Designing a minibinder against a DUF4442 domain-containing protein

The target was a DUF4442 domain-containing protein from Alphaproteobacteria. The site considered here spans its N-terminal helix, a second helical stretch leading into a strand, and its C-terminal tail.

Target sequence: MSIYKMIRDHMDKSVPFAKVTGVELVEVSPQRGVAALKKRPEVENHIQTMHAGAMFTLGEAASGAALGGVLGDQLLAARPVAADASIKYLKTGKTDLTATAVANRDAEAIRQELADVGKVVFDINVAIADAEGVTVAEMVVNWHVKKTG

The starting design was a three-helix minibinder of 76 residues: SNNYEFSPEFVRRLIEVLEREGLDSEQARRYLEEARRLLEEFKRTGSEEVYERMMRRLAKAMALFVKREKEAEARR

A model of the two together, with the target as the first chain:
Amino acid sequence: MSIYKMIRDHMDKSVPFAKVTGVELVEVSPQRGVAALKKRPEVENHIQTMHAGAMFTLGEAASGAALGGVLGDQLLAARPVAADASIKYLKTGKTDLTATAVANRDAEAIRQELADVGKVVFDINVAIADAEGVTVAEMVVNWHVKKTG
Amino acid sequence: SNNYEFSPEFVRRLIEVLEREGLDSEQARRYLEEARRLLEEFKRTGSEEVYERMMRRLAKAMALFVKREKEAEARR
């Protein structure tokens, strides 16, 4: 059984806002989260490049995927909150986009601290790249996680 | 947004998967039975406290299965 596949499938189907934007979760694993967004008029700005808000939504989704991968089964009894997020828009998004998210701390260390202390704080770094692999935006999401109960 | 909550449908499916993968521990079976009871209570009440208790029981059942799997692999 793969808890990561179950987490990915759940997250991909159960967030109404992500479905409206068209963001799809590609990977949930201890090493990273990956999400994709196809370019289409509904997610474009007035000059027909990818909307900044759509890029933010894409990055946030990838960050959530990475969080799920890091926590794995602990996610079932955890309450994660994104405390803040920042994004730098580096280039215009002229193609379909892919966001790749990686925690800034070792996954096992995060899991151990959550188990031992009952809470943990860490950042997830996101790179949003175009179809040629060029990074068009970078994002940092600060996650606060507490055990429930 | 509440990206951390699992739907009743997801919880039901996970319970079924864990039961099918082997109730080879009395303690795991008790956790899953309790999680199933709490699932029905959550569906009736919408209580956040009930949801959290349900998810904790489910997490404990999963941890027991993971531990059992590791022990079985070590004996081979």

In each round, a script edited the best binder so far, called the template. All structures and outcomes came from computation, so every statement about binding is a prediction and none is a measurement.

Round 1 changed F to Q at position 10, in helix 1, and M to Y at position 55, in helix 3, and gave a predicted loss. Neither this variant nor the starting design could be placed reliably on the target, so contacts could not explain the result. The starting design remained the template.

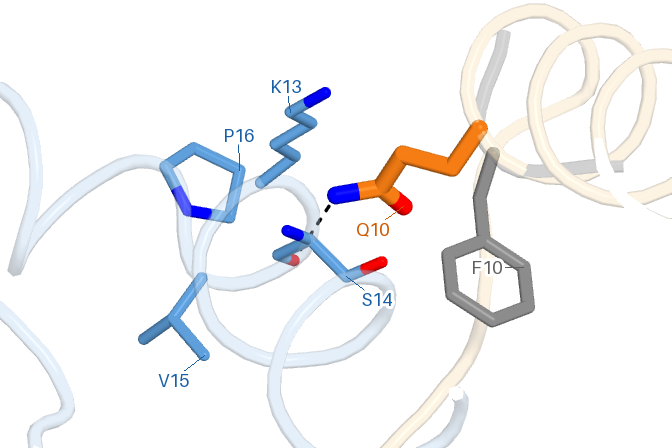
F to Q at position 10, with the old binder laid onto the new pose, showing the old side chain in gray, the new in orange and target K13, S14, V15 and P16 in blue. Dashes in these pictures mark polar contacts in a single prediction; a bond that most other predictions lack is treated as absent in the text.

Round 2 combined E to M at position 5, E to D at position 52, A to S at position 59 and V to N at position 66. The variant was predicted to bind better and became the template. A defined pose emerged, in which M5, in the binder's N-terminal loop, made a backbone hydrogen bond to target H10 and rested against the nonpolar target residues L75 and P80. In helix 3, D52 formed a salt bridge with target R79 and lay against target T148, the S59 hydroxyl bonded to the backbone of target D73, and N66 grazed target I3 and D73. These pairings were chemically plausible, but no single edit could be credited.

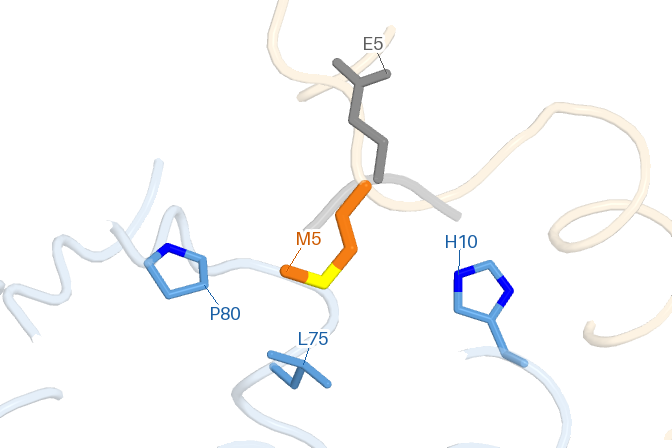
E to M at position 5, with target H10, L75 and P80.

In round 3, L to A at position 58, in helix 3, was computed to be favorable and was kept. Both side chains only brushed target L76. Elsewhere, binder V17 met target H10, and binder L18 and F65 met target M6, while the binder's N-terminal loop lost contacts with target H10 and L75. The smaller residue may have helped indirectly, by letting the helices settle differently.

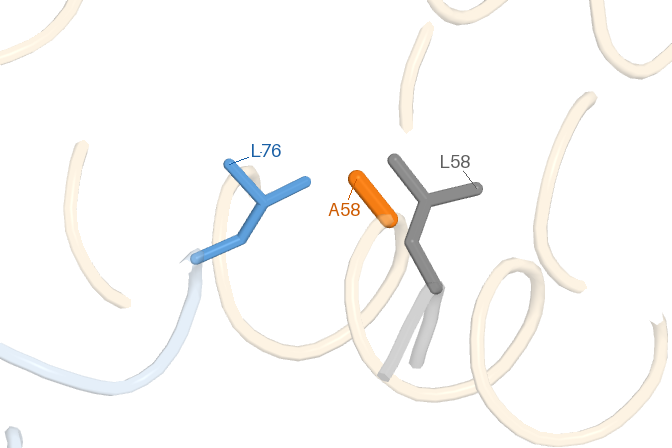
L to A at position 58, with target L76.

Round 4 introduced N to K at position 3, R to I at position 56, F to Y at position 65 and K to A at position 70, for a predicted gain that carried all four forward. In helix 3, F65 had lain against target M1 and M6. Y65, with its added hydroxyl, hydrogen-bonded to the backbone of target M1 and packed against target I3. The other three positions had little or no contact before or after. The binder's loop regained its lost contacts, while binder V17, L18 and E48 lost packing. The tyrosine's bond may have contributed, but it was not tested alone.

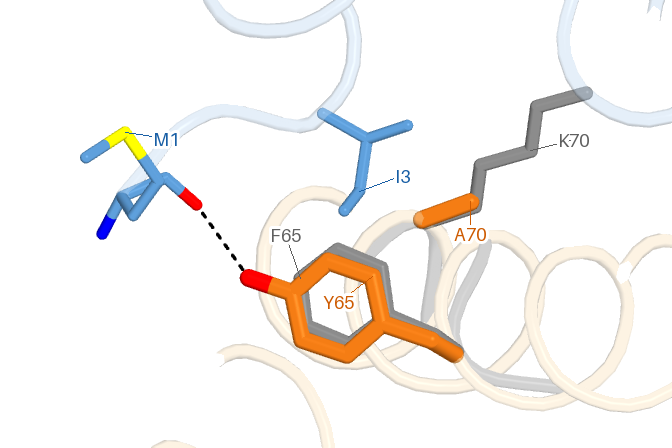
F to Y at position 65 and K to A at position 70, with target M1 and I3 and the old binder laid onto the new pose.

E to Q at position 21 and I to V at position 56, tried in round 5, were computed to be unfavorable and were dropped. E21, in helix 1, had hydrogen-bonded to the backbone of target M1, whereas Q21 made no lasting contact. Binder V56 skimmed target A77 and T148 just as I56 had, leaving the lost bond as the likelier cause.

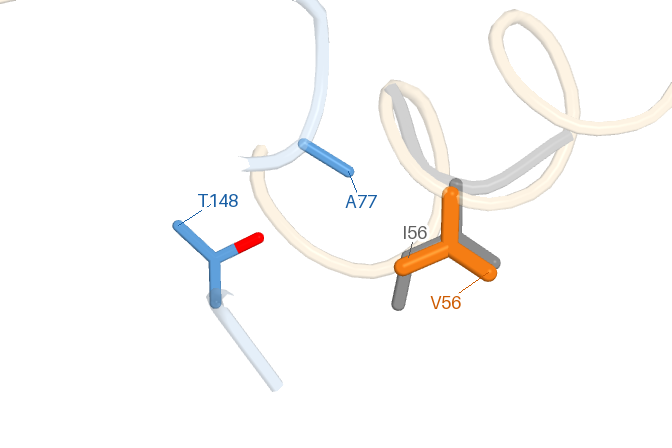
I to V at position 56, with target A77 and T148.

Round 6 paired S to T at position 7 with L to F at position 18, and a predicted gain made this the template. In helix 1, L18 had lacked a stable contact, but the larger F18 reached target M6. Aromatic rings pack well against methionine, which may explain the result, since the loop edit at position 7 only gave up a faint contact with target H10. Binder Y65 and N66 also gained packing on the target's N-terminal helix, while binder F10, L14 and V17 lost contacts nearby.

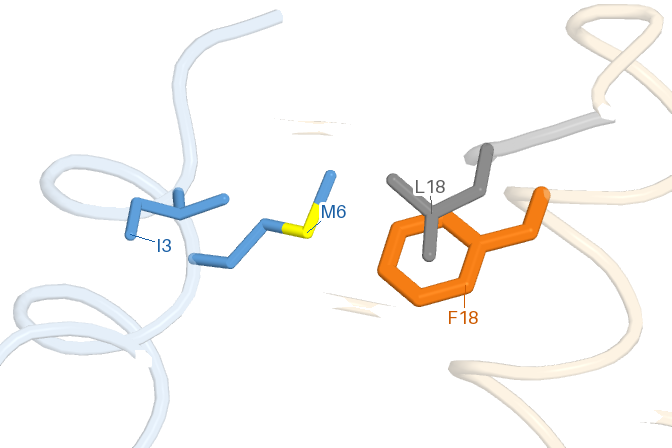
L to F at position 18, with target I3 and M6.

With E to D at position 48 and Y to R at position 51, both in helix 3, the round 7 variant was predicted to bind worse and was set aside. Binder E48 had formed a salt bridge with target R79. D48 kept the charge but lost the bridge, probably because it was too short to reach. Neither residue at position 51 engaged the target.

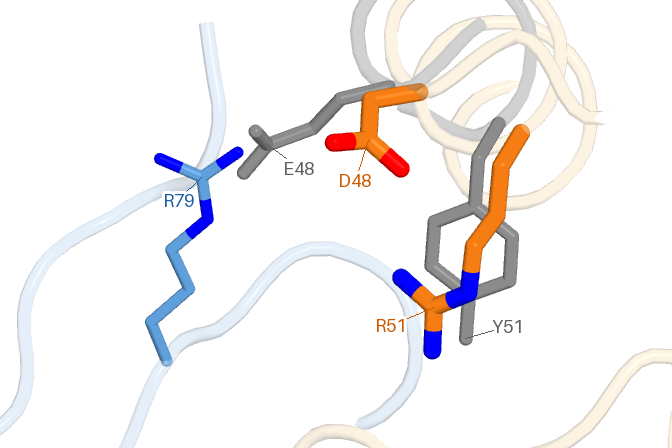
E to D at position 48 and Y to R at position 51, with target R79.

Round 8 tried M to F at position 5, I to R at position 56, A to L at position 58 and M to F at position 62, a predicted loss that left the template unchanged. Binder F5 added packing against target M11, L67 and W143 but lost the backbone bond to target H10. Binder F62 kept the methionine's target partners, I3, D73 and L76, and added M6. Positions 56 and 58 stayed marginal, and binder Y65 and N66 lost packing. The new hydrophobic contacts apparently did not offset those displaced, although undoing the favorable edit at position 58 may also have mattered.

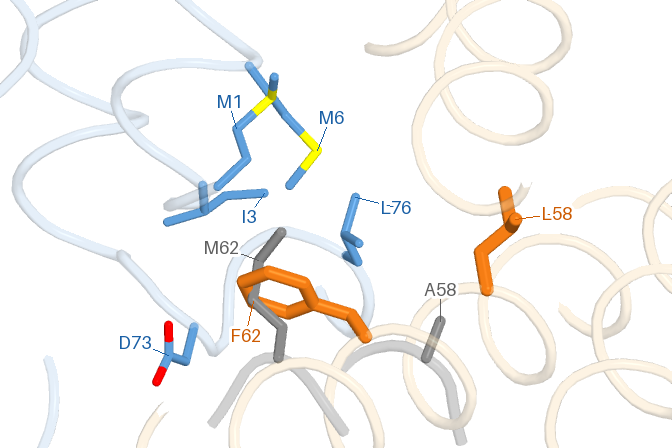
M to F at position 62 and A to L at position 58, with target M1, I3, M6, D73 and L76.

In round 9, G to L at position 22 and L to P at position 23 were computed to be favorable, and both entered the template. These positions, in the loop after helix 1, made no persistent contact with the target before or after. Losing a glycine and gaining a proline might stiffen the loop, but the contacts offered no explanation.

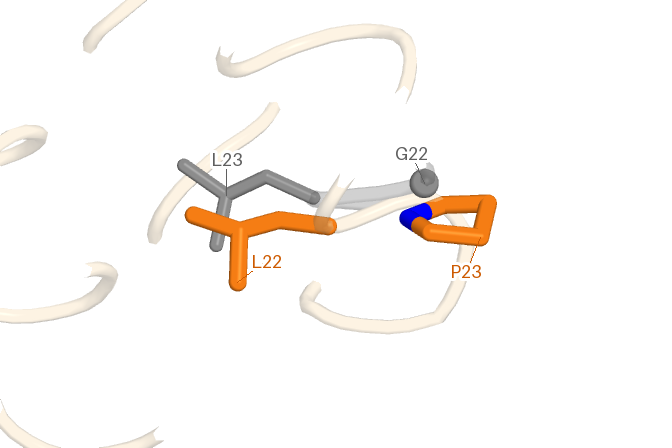
G to L at position 22 and L to P at position 23, with no target residue near enough to draw.

Round 10 made the edits F to L at position 18, E to A at position 33, N to V at position 66 and A to K at position 70. The result was a predicted loss, and none was kept. Binder positions 18 and 65 both lost their packing against target M6, mirroring round 6, and position 66 shifted from target I3 to D73. Binder K70 gained a salt bridge with target E108 but sat near the like charge of target R111, while position 33 stayed off the interface. Reduced packing around target M6 was one plausible cause.

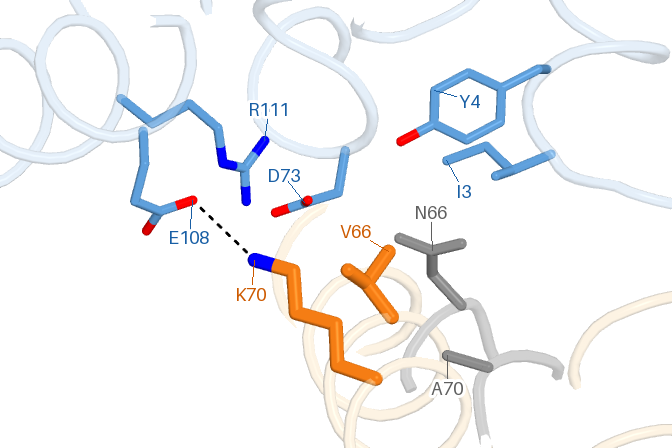
N to V at position 66 and A to K at position 70, with target I3, Y4, D73, E108 and R111.

Round 11 tested E to A at position 33 alone, and the variant was predicted to bind worse, so E33 stayed. Neither side chain at this helix 2 position held a target contact, leaving the result unexplained. The edit may also have contributed to the previous round's loss.

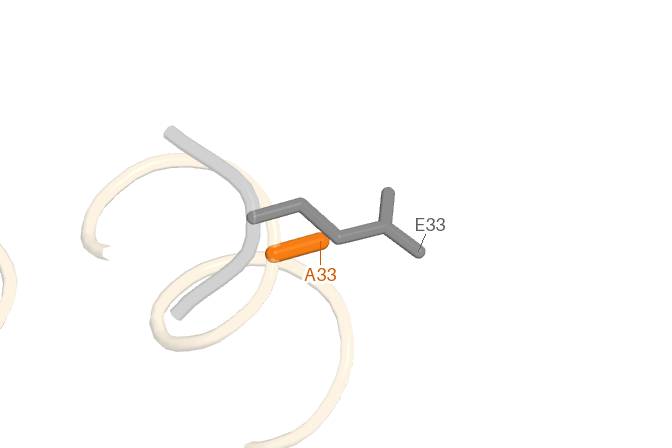
E to A at position 33, with no target residue near enough to draw.

R to E at position 13 and N to E at position 66, in round 12, were computed to be unfavorable and were discarded. The first removed a positive charge in helix 1 from beside target K13. Binder E66 still lay against target I3 and added a hydrogen bond to target Y4 and a salt bridge with target R111, but it brought a negative charge close to target D73. That repulsion may have outweighed the new bonds, though the two edits were not separated.

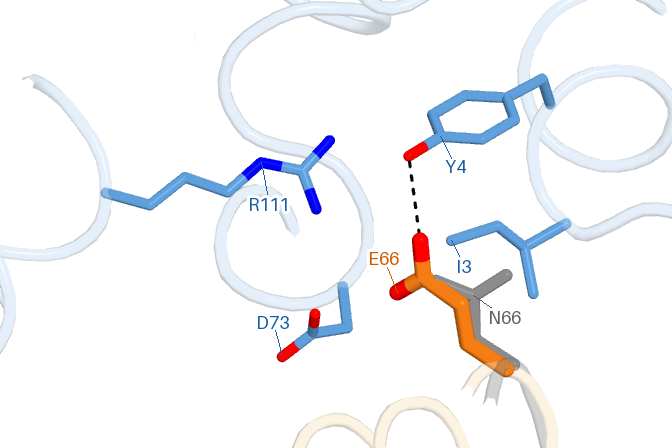
N to E at position 66, with target I3, Y4, D73 and R111.

Round 13 changed F to I at position 10, E to N at position 48, M to I at position 55 and I to V at position 56. A large predicted loss followed, and the template stood. The neutral binder N48 lost the salt bridge with target R79. Binder I10 extended its contact from target H10 to K13 and S14, binder I55 stayed on target L76, and binder V56 settled against target T148. Despite added packing, the hydrogen bonds from binder M5 and S59 disappeared, as did the contact of binder F6 with target H10. The lost polar anchors probably mattered more than the packing gained.

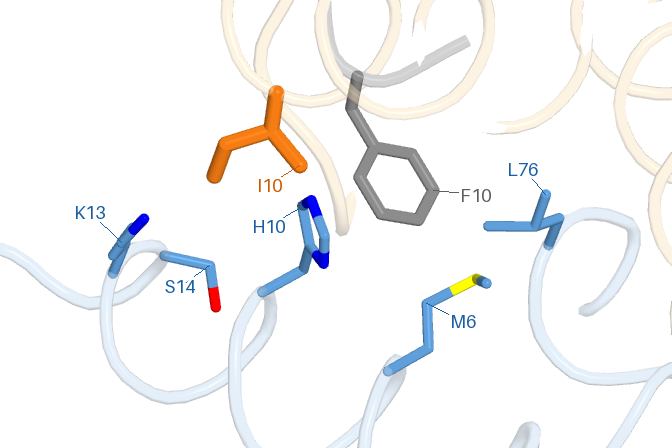
F to I at position 10, with target M6, H10, K13, S14 and L76.

In round 14, F to L at position 10 and D to H at position 52 were computed to be strongly unfavorable and were not retained. Binder F10 had rested on target H10, and binder D52 had paired with target R79, but the variant had no reliable pose at all. Histidine cannot offer arginine a negative charge, a likely cause, although every variant that replaced F10 also fared worse.

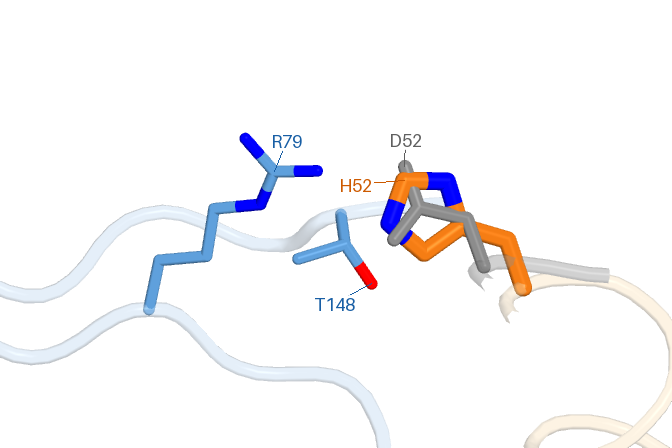
D to H at position 52, with target R79 and T148.

The round 15 variant carried M to L at position 5, L to V at position 14, S to N at position 59 and N to I at position 66. It was predicted to bind far worse and was dropped. The binder moved to a different surface, with its L5 against target residues 86 to 88 and 138 to 140, V14 on target V102, N59 bonded to target G133 and T135, and I66 on target V34. The former hydrogen bonds to target H10 and D73 were gone. Asparagine may have fitted poorly where the small serine met the target backbone, but the move could not be traced to one edit.

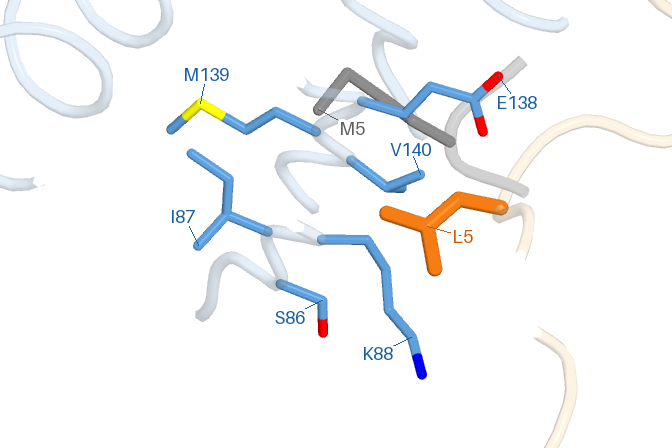
M to L at position 5, with target S86, I87, K88, E138, M139 and V140 and the old binder laid onto the new pose.

Round 16 combined M to L at position 5, Q to E at position 27, D to F at position 52 and M to F at position 62, giving a large predicted loss and no change of template. Binder L5 kept the backbone bond to target H10, and position 27, in helix 2, stayed clear of the target. Binder F52 lay against target R79 and T148 but could not form the salt bridge. Binder F62 added contacts with target I7 and G72, while binder F18 and Y65 left target M6 and the tyrosine lost its bond to target M1. Both the missing charge and crowding at position 62 may have contributed.

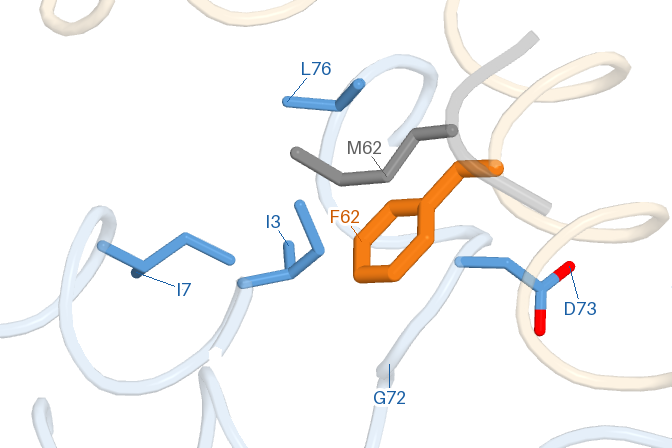
M to F at position 62, with target I3, I7, G72, D73 and L76.

The best design was the round 9 template, which held the edits from rounds 2, 3, 4, 6 and 9. It had a confidently modelled interface and was predicted to bind far better than the start.

Final sequence: SNKYMFTPEFVRRLIEVFERELPDSEQARRYLEEARRLLEEFKRTGSEEVYDRMMIRASKAMALYNKREAEAEARR

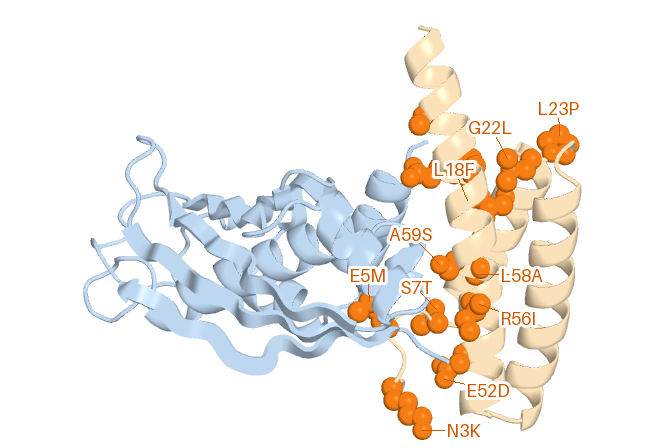
The whole final complex, with the target in pale blue, the binder in pale orange and the side chains that differ from the start as orange spheres.

Against this target, the predictions favored a hydrophobic center held by polar anchors, mostly along binder helix 3. Target R79 called for two acidic partners, the longer glutamate at position 48 and aspartate at 52. Methionines at 55 and 62 covered target L76, while a small serine at 59 bonded to the backbone of target D73, with alanine at 63 packed alongside. Tyrosine at 65 supplied a ring for target I3 and M6 and a hydrogen bond to target M1, and neutral asparagine at 66 rested on target I3. Outside helix 3, the favored arrangement had phenylalanine at 18 on target M6, phenylalanines at 6 and 10 around target H10, and a backbone bond from position 5 to that histidine.

The predictions disfavored variants that shortened or neutralized binder E48, removed the acid at 52, replaced binder F10, enlarged 58, 59 or 62, or put an acid at 66 near target D73. Most of these lessons rest on grouped edits and remain inferences. Away from the interface, binder L22, P23 and E33 were preferred for reasons the contacts did not reveal. Extra contacts alone did not ensure a predicted gain, especially when they came at the cost of the salt bridges to target R79.